# Designing a minibinder against a Triticum protein kinase

A tryptophan set in a strand was the most distinctive residue of this binding site, which also took in nonpolar side chains on neighbouring strands and loops. The target was a non-specific serine/threonine protein kinase from Triticum, possibly a single domain of it, and the binder was an 89-residue minibinder.

Target sequence: MSVSPTEMTDSEKLAALEKALLDESAGPIDLPISLLKTITGNFSKAREIGQGSYGVVYKGELPSGGTIAVKKLFPIAGMEDKHFKSEVEVACLVGVKQKHTVRLLGYCSEMQQVMISYHDEFLWANLQQRLLCFEYLPKGCLADYLSDASCGLPWTTRYQIIKGVCEGLHYLHQRRIIHMDLKPRNVLLDDNMTPRIADFSLSCRLSENQSWAISEDMVGTM

Starting binder: MEEEILKALAEIIEAVRKQKDSDGDEIEVSPETVEKLQKYAKDNGGALAYEISVSRKDKEEEYSFTITPDGVKLKSPDGNKFTVKAKKD

Co-folded model of the target and the binder:
């Protein structure tokens, strides 16, 4: 038995992730890609639950029966690291108990070496893998409810959603966090139809002076 | 699906490496390879950018790919830019 006492094993990280689903005060966990492959069936197509501009979202199942959403980021040159860091940093700034944001449970950033055989030659590619693990919200995104003409939401529910998004944005703006990509697809719904803002990959943090300058620039370009 | 995309990119990389006397800025690969990459981009957000580091014979080479439903382009380690086209005939 030679596991270093300063390093968590995959089993210990899985246990921490299981605990995080039950304990809303836990911060995001640094997770190995091997664990994420296991709980998603090696990122199987059957477990895909959504696609966004910057990645594919999979349903991850834990041994306890708990579920999480695992977002595997696309390999976008020069920008994927910034998007990954933005998600993690925003999660730390908003805290684990914000009512109107989707909770980040964990993250993974690992270099994967892949051997590619083409004819009689071998290539060794180094690919950076970046993944984000969020709470799973089975009711899905607002866009799906708006695009289905047969799925009309009651006015009271629509008002609740609009109010909740505004409250979430106010909370973020008080912390000088600007989402930059807010749209119905980035508003998820919990079991009570309470909205949660998702996808902070394009978000930025402003100083007081930048807050003013960005508002003026938007007016100037219109 | 990722493995298939990487094999498609490998074909393009090998075509670039074999083009020593340069017939311009075009690289020809199988039609199936072009169609696979374009469909993948269409199904995955419309425009993907890959930066791949490849180790070969102790030499590390970086390739930058832009994959869209309309076409595939790349930048070789030398900074040369290529447009990928399907082989004809």
């Amino acid at each position: 038995m030679s596991v270093s006492p300063t390093e968590m094993t995959d089993s210990e990280k899985l246990a921490a992730l299981e605990k995080a689903l039950l304990d809303e005060s836990a911060g995001p966990i640094d997770l190995p890609i091997s664990l994420l492959k296991t709980i998603t069936g090696n990122f199987s197509k059957a477990r895909e639950i959504g696609q966004g501009s910057y990645g594919v979202v999979y349903k991850g199942e834990l041994p306890s029966g708990g579920t999480i959403a695992v977002k595997k980021l696309f390999p976008i040159a020069g920008m994927e690291d910034k998007h990954f860091k933005s998600e993690v940093e925003v999660a730390c700034l908003v805290g684990v108990k914000q009512k109107h944001t989707v909770r980040l449970l964990g993250y993974c950033s690992e270099m994967q070496q892949v051997m590619i055989s083409y004819h009689d030659e071998f290539l060794w590619a180094n690919l950076q893998q970046r993944l984000l693990c969020f709470e799973y919200l089975p009711k899905g995104c607002l866009a799906d409810y708006l695009s289905d003409a047969s799925c009309g939401l009651p006015w009271t529910t629509r008002y609740q959603i609009i109010k909740g998004v505004c409250e979430g944005l106010h909370y973020l703006h008080q912390r000088r966090i600007i989402h930059m990509d807010l749209k119905p697809r980035n508003v998820l719904l919990d079991d009570n139809m309470t909205p949660r803002i998702a996808d902070f990959s394009l978000s930025c943090r402003l100083s007081e002076n930048q807050s003013w300058a960005i508002s003026e620039d938007m007016v100037g370009t219109m | 699906m990722e493995e298939e995309i990487l094999k498609a990119l490998a074909e393009i990389i090998e075509a670039v490496r074999k083009q020593k006397d340069s017939d311009g800025d075009e690289i020809e690969v199988s039609p199936e390879t072009v169609e696979k990459l374009q469909k993948y981009a269409k199904d995955n957000g419309g425009a993907l950018a890959y930066e791949i580091s490849v180790s070969r014979k102790d030499k590390e080479e970086e390739y930058s790919f832009t994959i869209t439903p309309d076409g595939v382009k790349l930048k070789s380690p030398d900074g040369n830019k290529f447009t990928v086209k399907a082989k004809k005939d």

All structures and changes in binding described here were computed, not measured. Each candidate was built on the best design so far, called the baseline, and compared with it.

## Glutamate 14 to histidine, glycine 46 to valine, alanine 49 to serine

In the binder's first helix, Glu14 lay against the target's Tyr118, near the like charge of Glu121. Gly46, in a loop, had no lasting contact, and Ala49, in the second strand, rested on the target's Ala77. Carrying all three substitutions, the design was predicted to be a stronger binder, and it became the baseline.

His14 met the target's Tyr118 and His119, Val46 reached Ile76, and Ser49 added a backbone hydrogen bond with Pro75. Relieved repulsion and extra packing may both have helped, but no substitution could be credited alone.

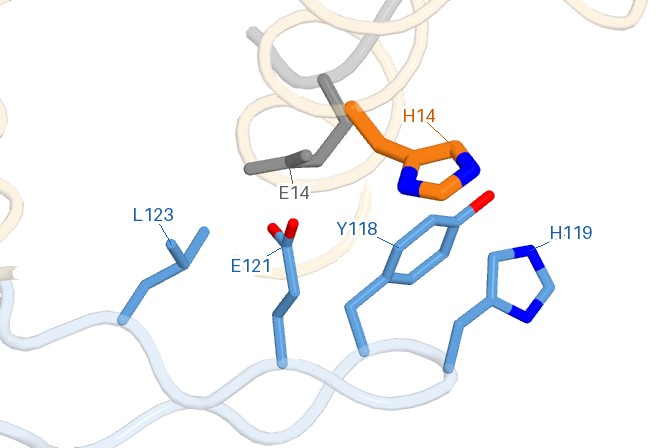
Glutamate 14 to histidine near Tyr118, His119, Glu121 and Leu123, with the old side chain gray, the new one orange and target residues blue. The close-ups each come from a single predicted structure, whose polar contacts are dashed; only those that persist from model to model count as bonds in the text.

## Glutamate 11 to arginine, valine 46 to isoleucine, alanine 47 to leucine

The binder's Glu11, in the first helix, leaned on the target's Tyr118, while Val46 pressed against Ile76 and Ala47 only grazed it. The predicted interface was worse than the baseline's, and the candidate was dropped.

Arg11 still met Tyr118, but neither new loop residue held a contact, and the binder's Asn44 lost a hydrogen bond to the target's Gln51. Despite packing gained elsewhere, the bulkier loop may have fitted poorly, though the arginine could have shared the blame.

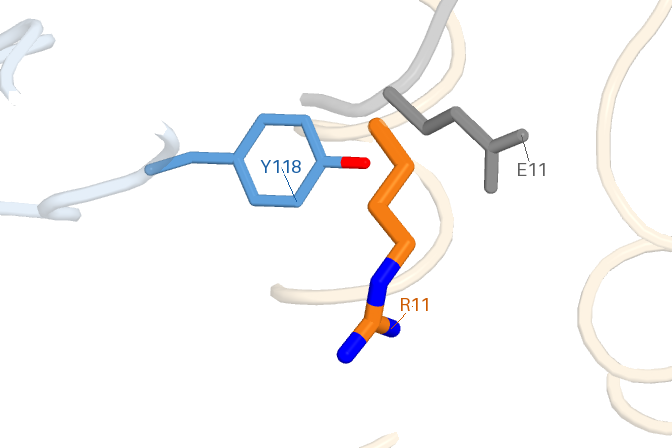
Glutamate 11 to arginine beside the target's Tyr118.

## Leucine 48 to phenylalanine

Leu48, in the binder's second strand, sat against the target's Phe74. This substitution is best thought of as neutral for predicted binding, and the leucine stayed.

Phe48 touched both Phe74 and the target's Pro75. Leucine apparently already gave this patch enough nonpolar cover.

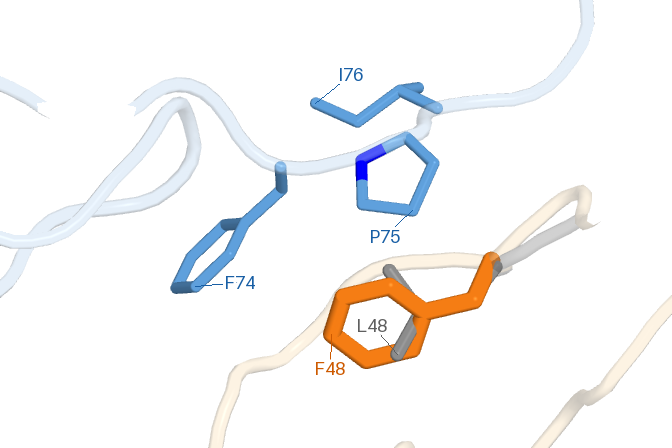
Leucine 48 to phenylalanine near the target's Phe74, Pro75 and Ile76.

## Glutamate 2 to arginine

Glu2, at the start of the binder's first helix, formed a salt bridge with the target's Lys72. Arginine seemed to diminish predicted affinity and was not kept.

Arg2 put a positive charge beside the lysine, probably trading attraction for repulsion.

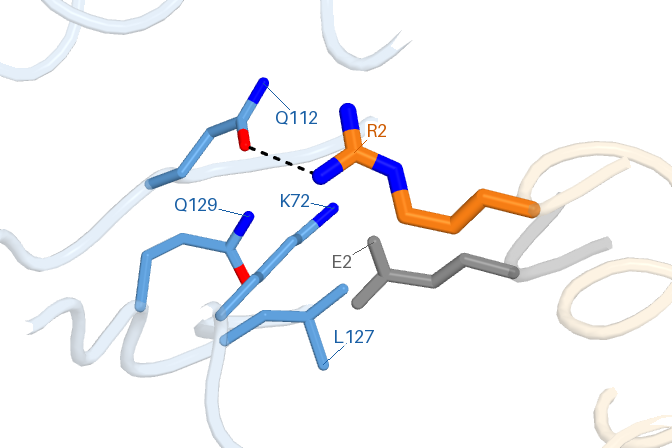
Glutamate 2 to arginine near the target's Lys72, Gln112, Leu127 and Gln129.

## Asparagine 44 to alanine

Asn44, in the binder's second helix, hydrogen-bonded to the target's Gln51 and lay on Phe74. Alanine likely made the binder tighter in the model, and this became the baseline.

Ala44 gave up the hydrogen bond but stayed on Phe74. The binder's Tyr40 joined it there, while Val46 reached the target's Tyr54 and Leu6 reached Val114. A small, helix-favouring side chain may have let this region settle against the aromatic rings.

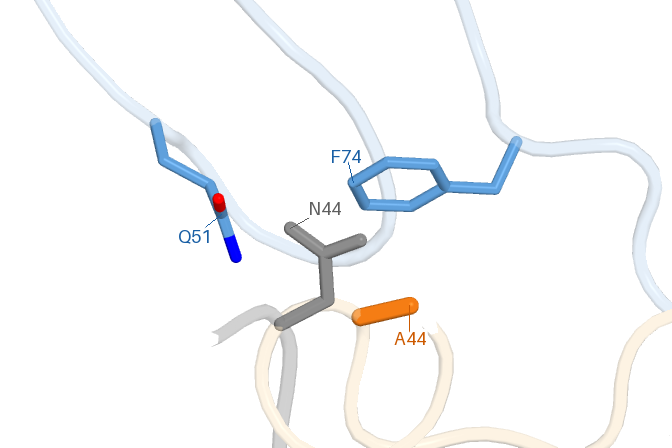
Asparagine 44 to alanine beside the target's Gln51 and Phe74.

## Glutamate 2 to phenylalanine

The binder's Glu2 was still paired with the target's Lys72. Carrying phenylalanine instead, the design was predicted to be a far weaker binder, and it was discarded.

Phe2 lay against the target's Leu127 and Gln129, and the binder's second strand gained backbone hydrogen bonds, but Ala10 left the target's Tyr118. Both replacements of Glu2 removed the salt bridge, suggesting that it was worth more than the new contacts.

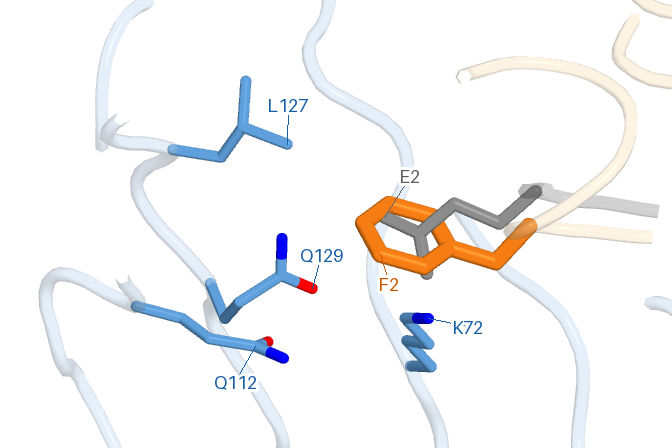
Glutamate 2 to phenylalanine near the target's Lys72, Gln112, Leu127 and Gln129.

## Alanine 47 to proline

The binder's loop residue Ala47 shared a backbone hydrogen bond with the target's Ala77. With proline, the modelled interface was worse than the baseline's, so alanine remained.

The hydrogen bond survived, but the binder's Val46 gained contact with the target's Phe74 while Tyr40 lost it. Proline's rigid ring may have bent the loop into a less suitable shape.

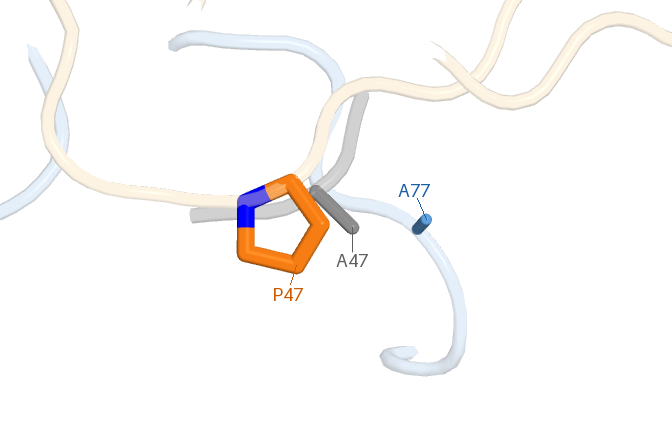
Alanine 47 to proline beside the target's Ala77.

## Isoleucine 52 to phenylalanine

Ile52, in the binder's second strand, rested on the target's Leu123 and Ala125. The substitution counted as an upgrade to predicted binding and entered the baseline.

Phe52 lay against the target's Trp124 and Ala125. Its broad ring probably covered this nonpolar stretch of strand better than the branched isoleucine had.

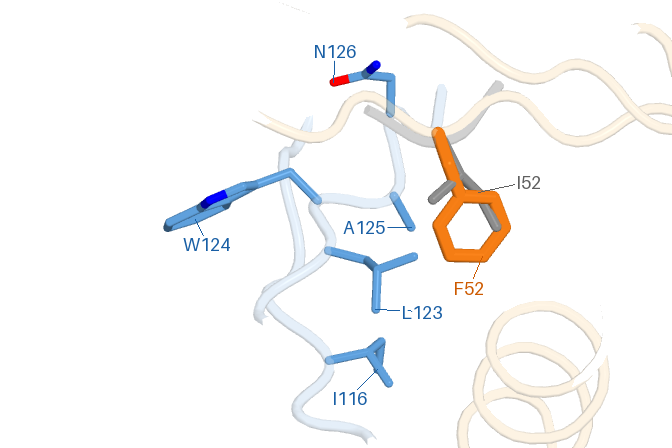
Isoleucine 52 to phenylalanine among the target's Ile116, Leu123, Trp124, Ala125 and Asn126.

## Serine 53 to valine

The binder's Ser53 made a backbone hydrogen bond with the target's Trp124. Valine seemed to leave predicted affinity intact and was not adopted.

Val53 kept that bond, while the neighbouring Phe52 exchanged Trp124 for the target's Leu123. The contact ran through the main chain, which likely explains why either side chain served.

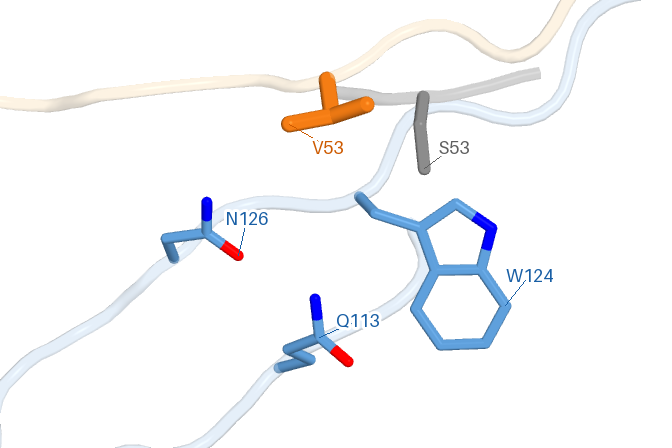
Serine 53 to valine near the target's Gln113, Trp124 and Asn126.

## Lysine 87 to alanine

Lys87, in a loop near the binder's end, had no lasting contact with the target. Alanine likely made the modelled binding neither tighter nor looser, and the baseline stood.

Ala87 also stayed clear of the target, which plausibly explains the result. The binder's Tyr40 and Val46 lost contact with the target's Phe74 and Ile76, respectively, at no evident cost.

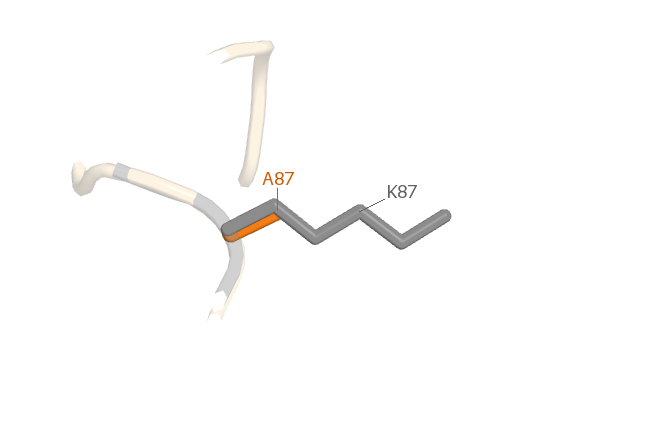
Lysine 87 to alanine, with the old binder laid onto the new pose and no target residue close enough to draw.

## Serine 49 to aspartate

The binder's Ser49 bonded backbone to backbone with the target's Pro75 and rested on Ala77. Carrying aspartate, the design was predicted to bind far more weakly, and it was rejected.

Asp49 kept both contacts, so they did not explain the drop. Elsewhere, the binder's Leu6, Ala10 and Val46 came away from the target's Ala125, Tyr118 and Tyr54, respectively. A charge that was costly to shield from water beside this nonpolar loop may have unsettled the wider fit.

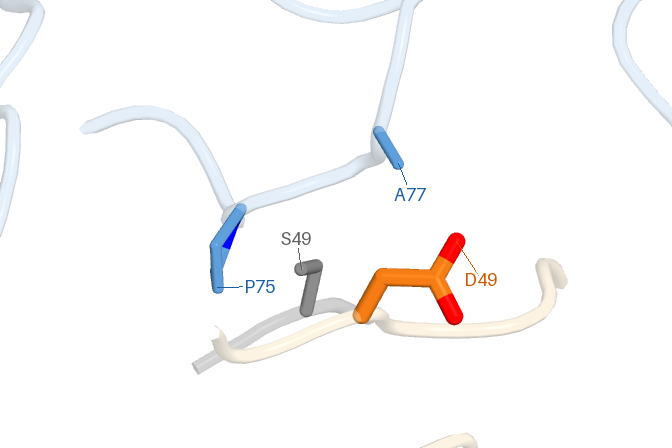
Serine 49 to aspartate beside the target's Pro75 and Ala77.

## Lysine 7 to glutamine, serine 53 to valine, threonine 68 to lysine

The binder's Lys7, in the first helix, just brushed the target's Ile116, and Ser53 held its backbone bond with Trp124. Thr68, in the third strand, had no regular contact. The predicted interface was about equal to the baseline's, and none of the substitutions was kept.

Gln7 skimmed the target's Ile116, Ser117 and Tyr118, Val53 behaved as before, and Lys68 stayed off the target. These side chains were probably too peripheral to matter.

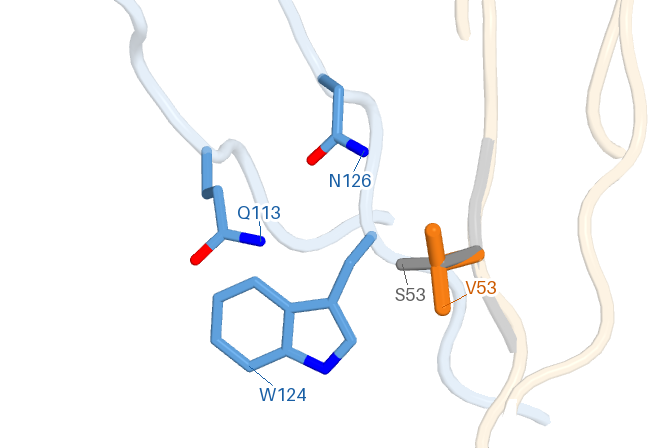
Serine 53 to valine, one of this candidate's substitutions, near the target's Gln113, Trp124 and Asn126.

## Proline 31 to serine, serine 53 to valine, valine 54 to alanine

Pro31, in the binder's second helix, made no lasting contact. Ser53 bonded to the target's Trp124, and Val54 lay on Leu123. Together the substitutions were neutral for predicted binding, and the baseline was retained.

Ser31 stayed off the target, Val53 kept the backbone bond, and Ala54 only grazed the target's Phe122 and Leu123. The binder's Phe52 again traded Trp124 for Leu123, perhaps compensating for the smaller alanine.

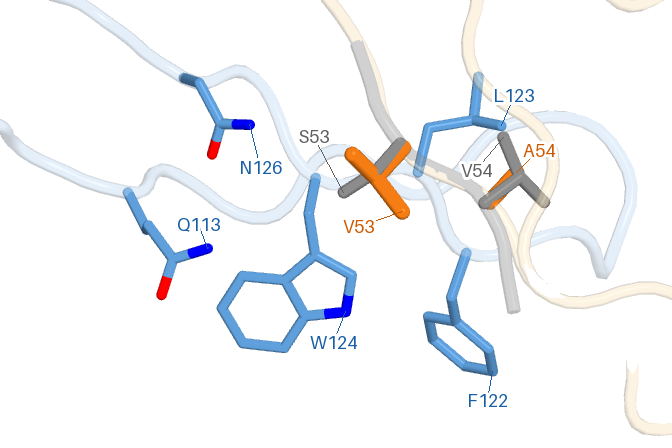
Serine 53 to valine and valine 54 to alanine near the target's Gln113, Phe122, Leu123, Trp124 and Asn126.

## Serine 55 to proline

In this baseline, Ser55 of the binder's second strand had no steady partner on the target. Proline seemed to leave computed affinity intact and was not carried forward.

Pro55 rested on the target's Trp124, the binder's Ala10 and Phe52 reached Leu123, and Ser53 hydrogen-bonded to Asn126. Why these additions brought no gain was unclear, though proline's poor fit in strands may have offset them.

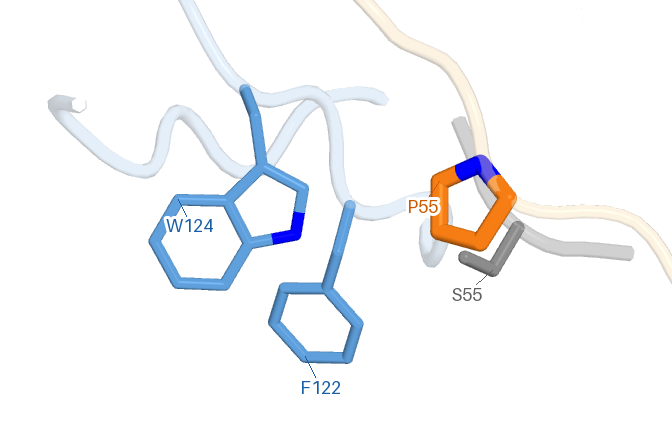
Serine 55 to proline beside the target's Phe122 and Trp124.

## Lysine 7 to glutamine

The binder's Lys7 made only glancing contact with the target's Ile116. On its own, glutamine likely made predicted binding neither tighter nor looser, so lysine stayed.

Gln7 hydrogen-bonded to the backbone of the target's Ser117, while the binder's Tyr40 left Phe74. A bond at the rim, competing with water, was probably worth little.

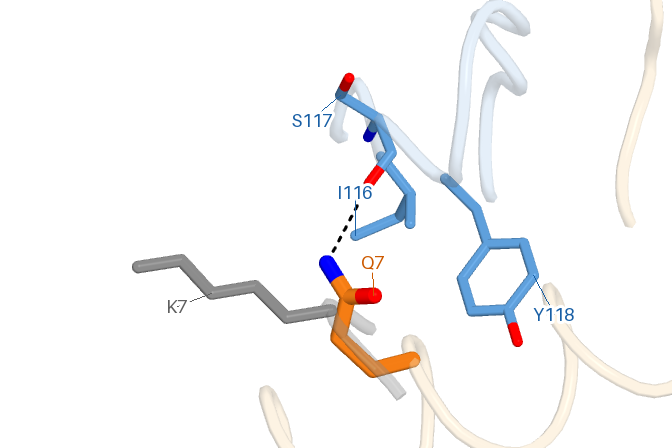
Lysine 7 to glutamine near the target's Ile116, Ser117 and Tyr118.

## The final design

The best design carried glutamate 14 to histidine, asparagine 44 to alanine, glycine 46 to valine, alanine 49 to serine and isoleucine 52 to phenylalanine. It was predicted to bind far better than the starting binder, and its interface was modelled with confidence.

Final binder: MEEEILKALAEIIHAVRKQKDSDGDEIEVSPETVEKLQKYAKDAGVALSYEFSVSRKDKEEEYSFTITPDGVKLKSPDGNKFTVKAKKD

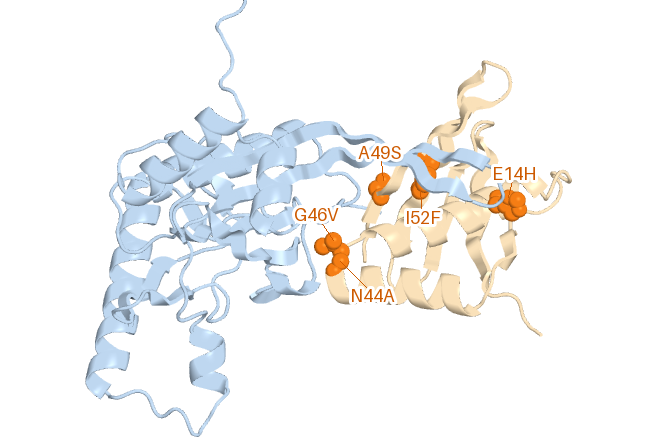
The whole final complex, with the target pale blue, the binder pale orange and side chains that differ from the start as orange spheres.

## What the target wanted from a binder

The predictions favoured a binder that paired its backbone with the target's: Ala47 with Ala77, Ser49 with Pro75, Glu51 with Asn126 and Ser53 with Trp124. Around this pairing they favoured an aromatic residue at binder position 52, over the target's Trp124 and Ala125, and a small nonpolar one at 44, on Phe74. Leucine or phenylalanine served equally at 48. Val46, on the target's Tyr54 and Ile76, and His14, on Tyr118 and His119, were favoured only as a set with Ser49.

On the binder's first helix, the predictions favoured an acid at position 2 facing the target's Lys72. The final model also placed the binder's Leu6 and Ile13 on nonpolar target side chains and paired Arg17 with the target's Glu121, though these positions were never varied.

The predictions argued against losing the acid at binder position 2, placing aspartate at 49 or putting proline at 47, and less certainly against enlarging 46 and 47 together. The substitutions tried at 7, 53, 55 and 87 made little predicted difference, even when they added contacts.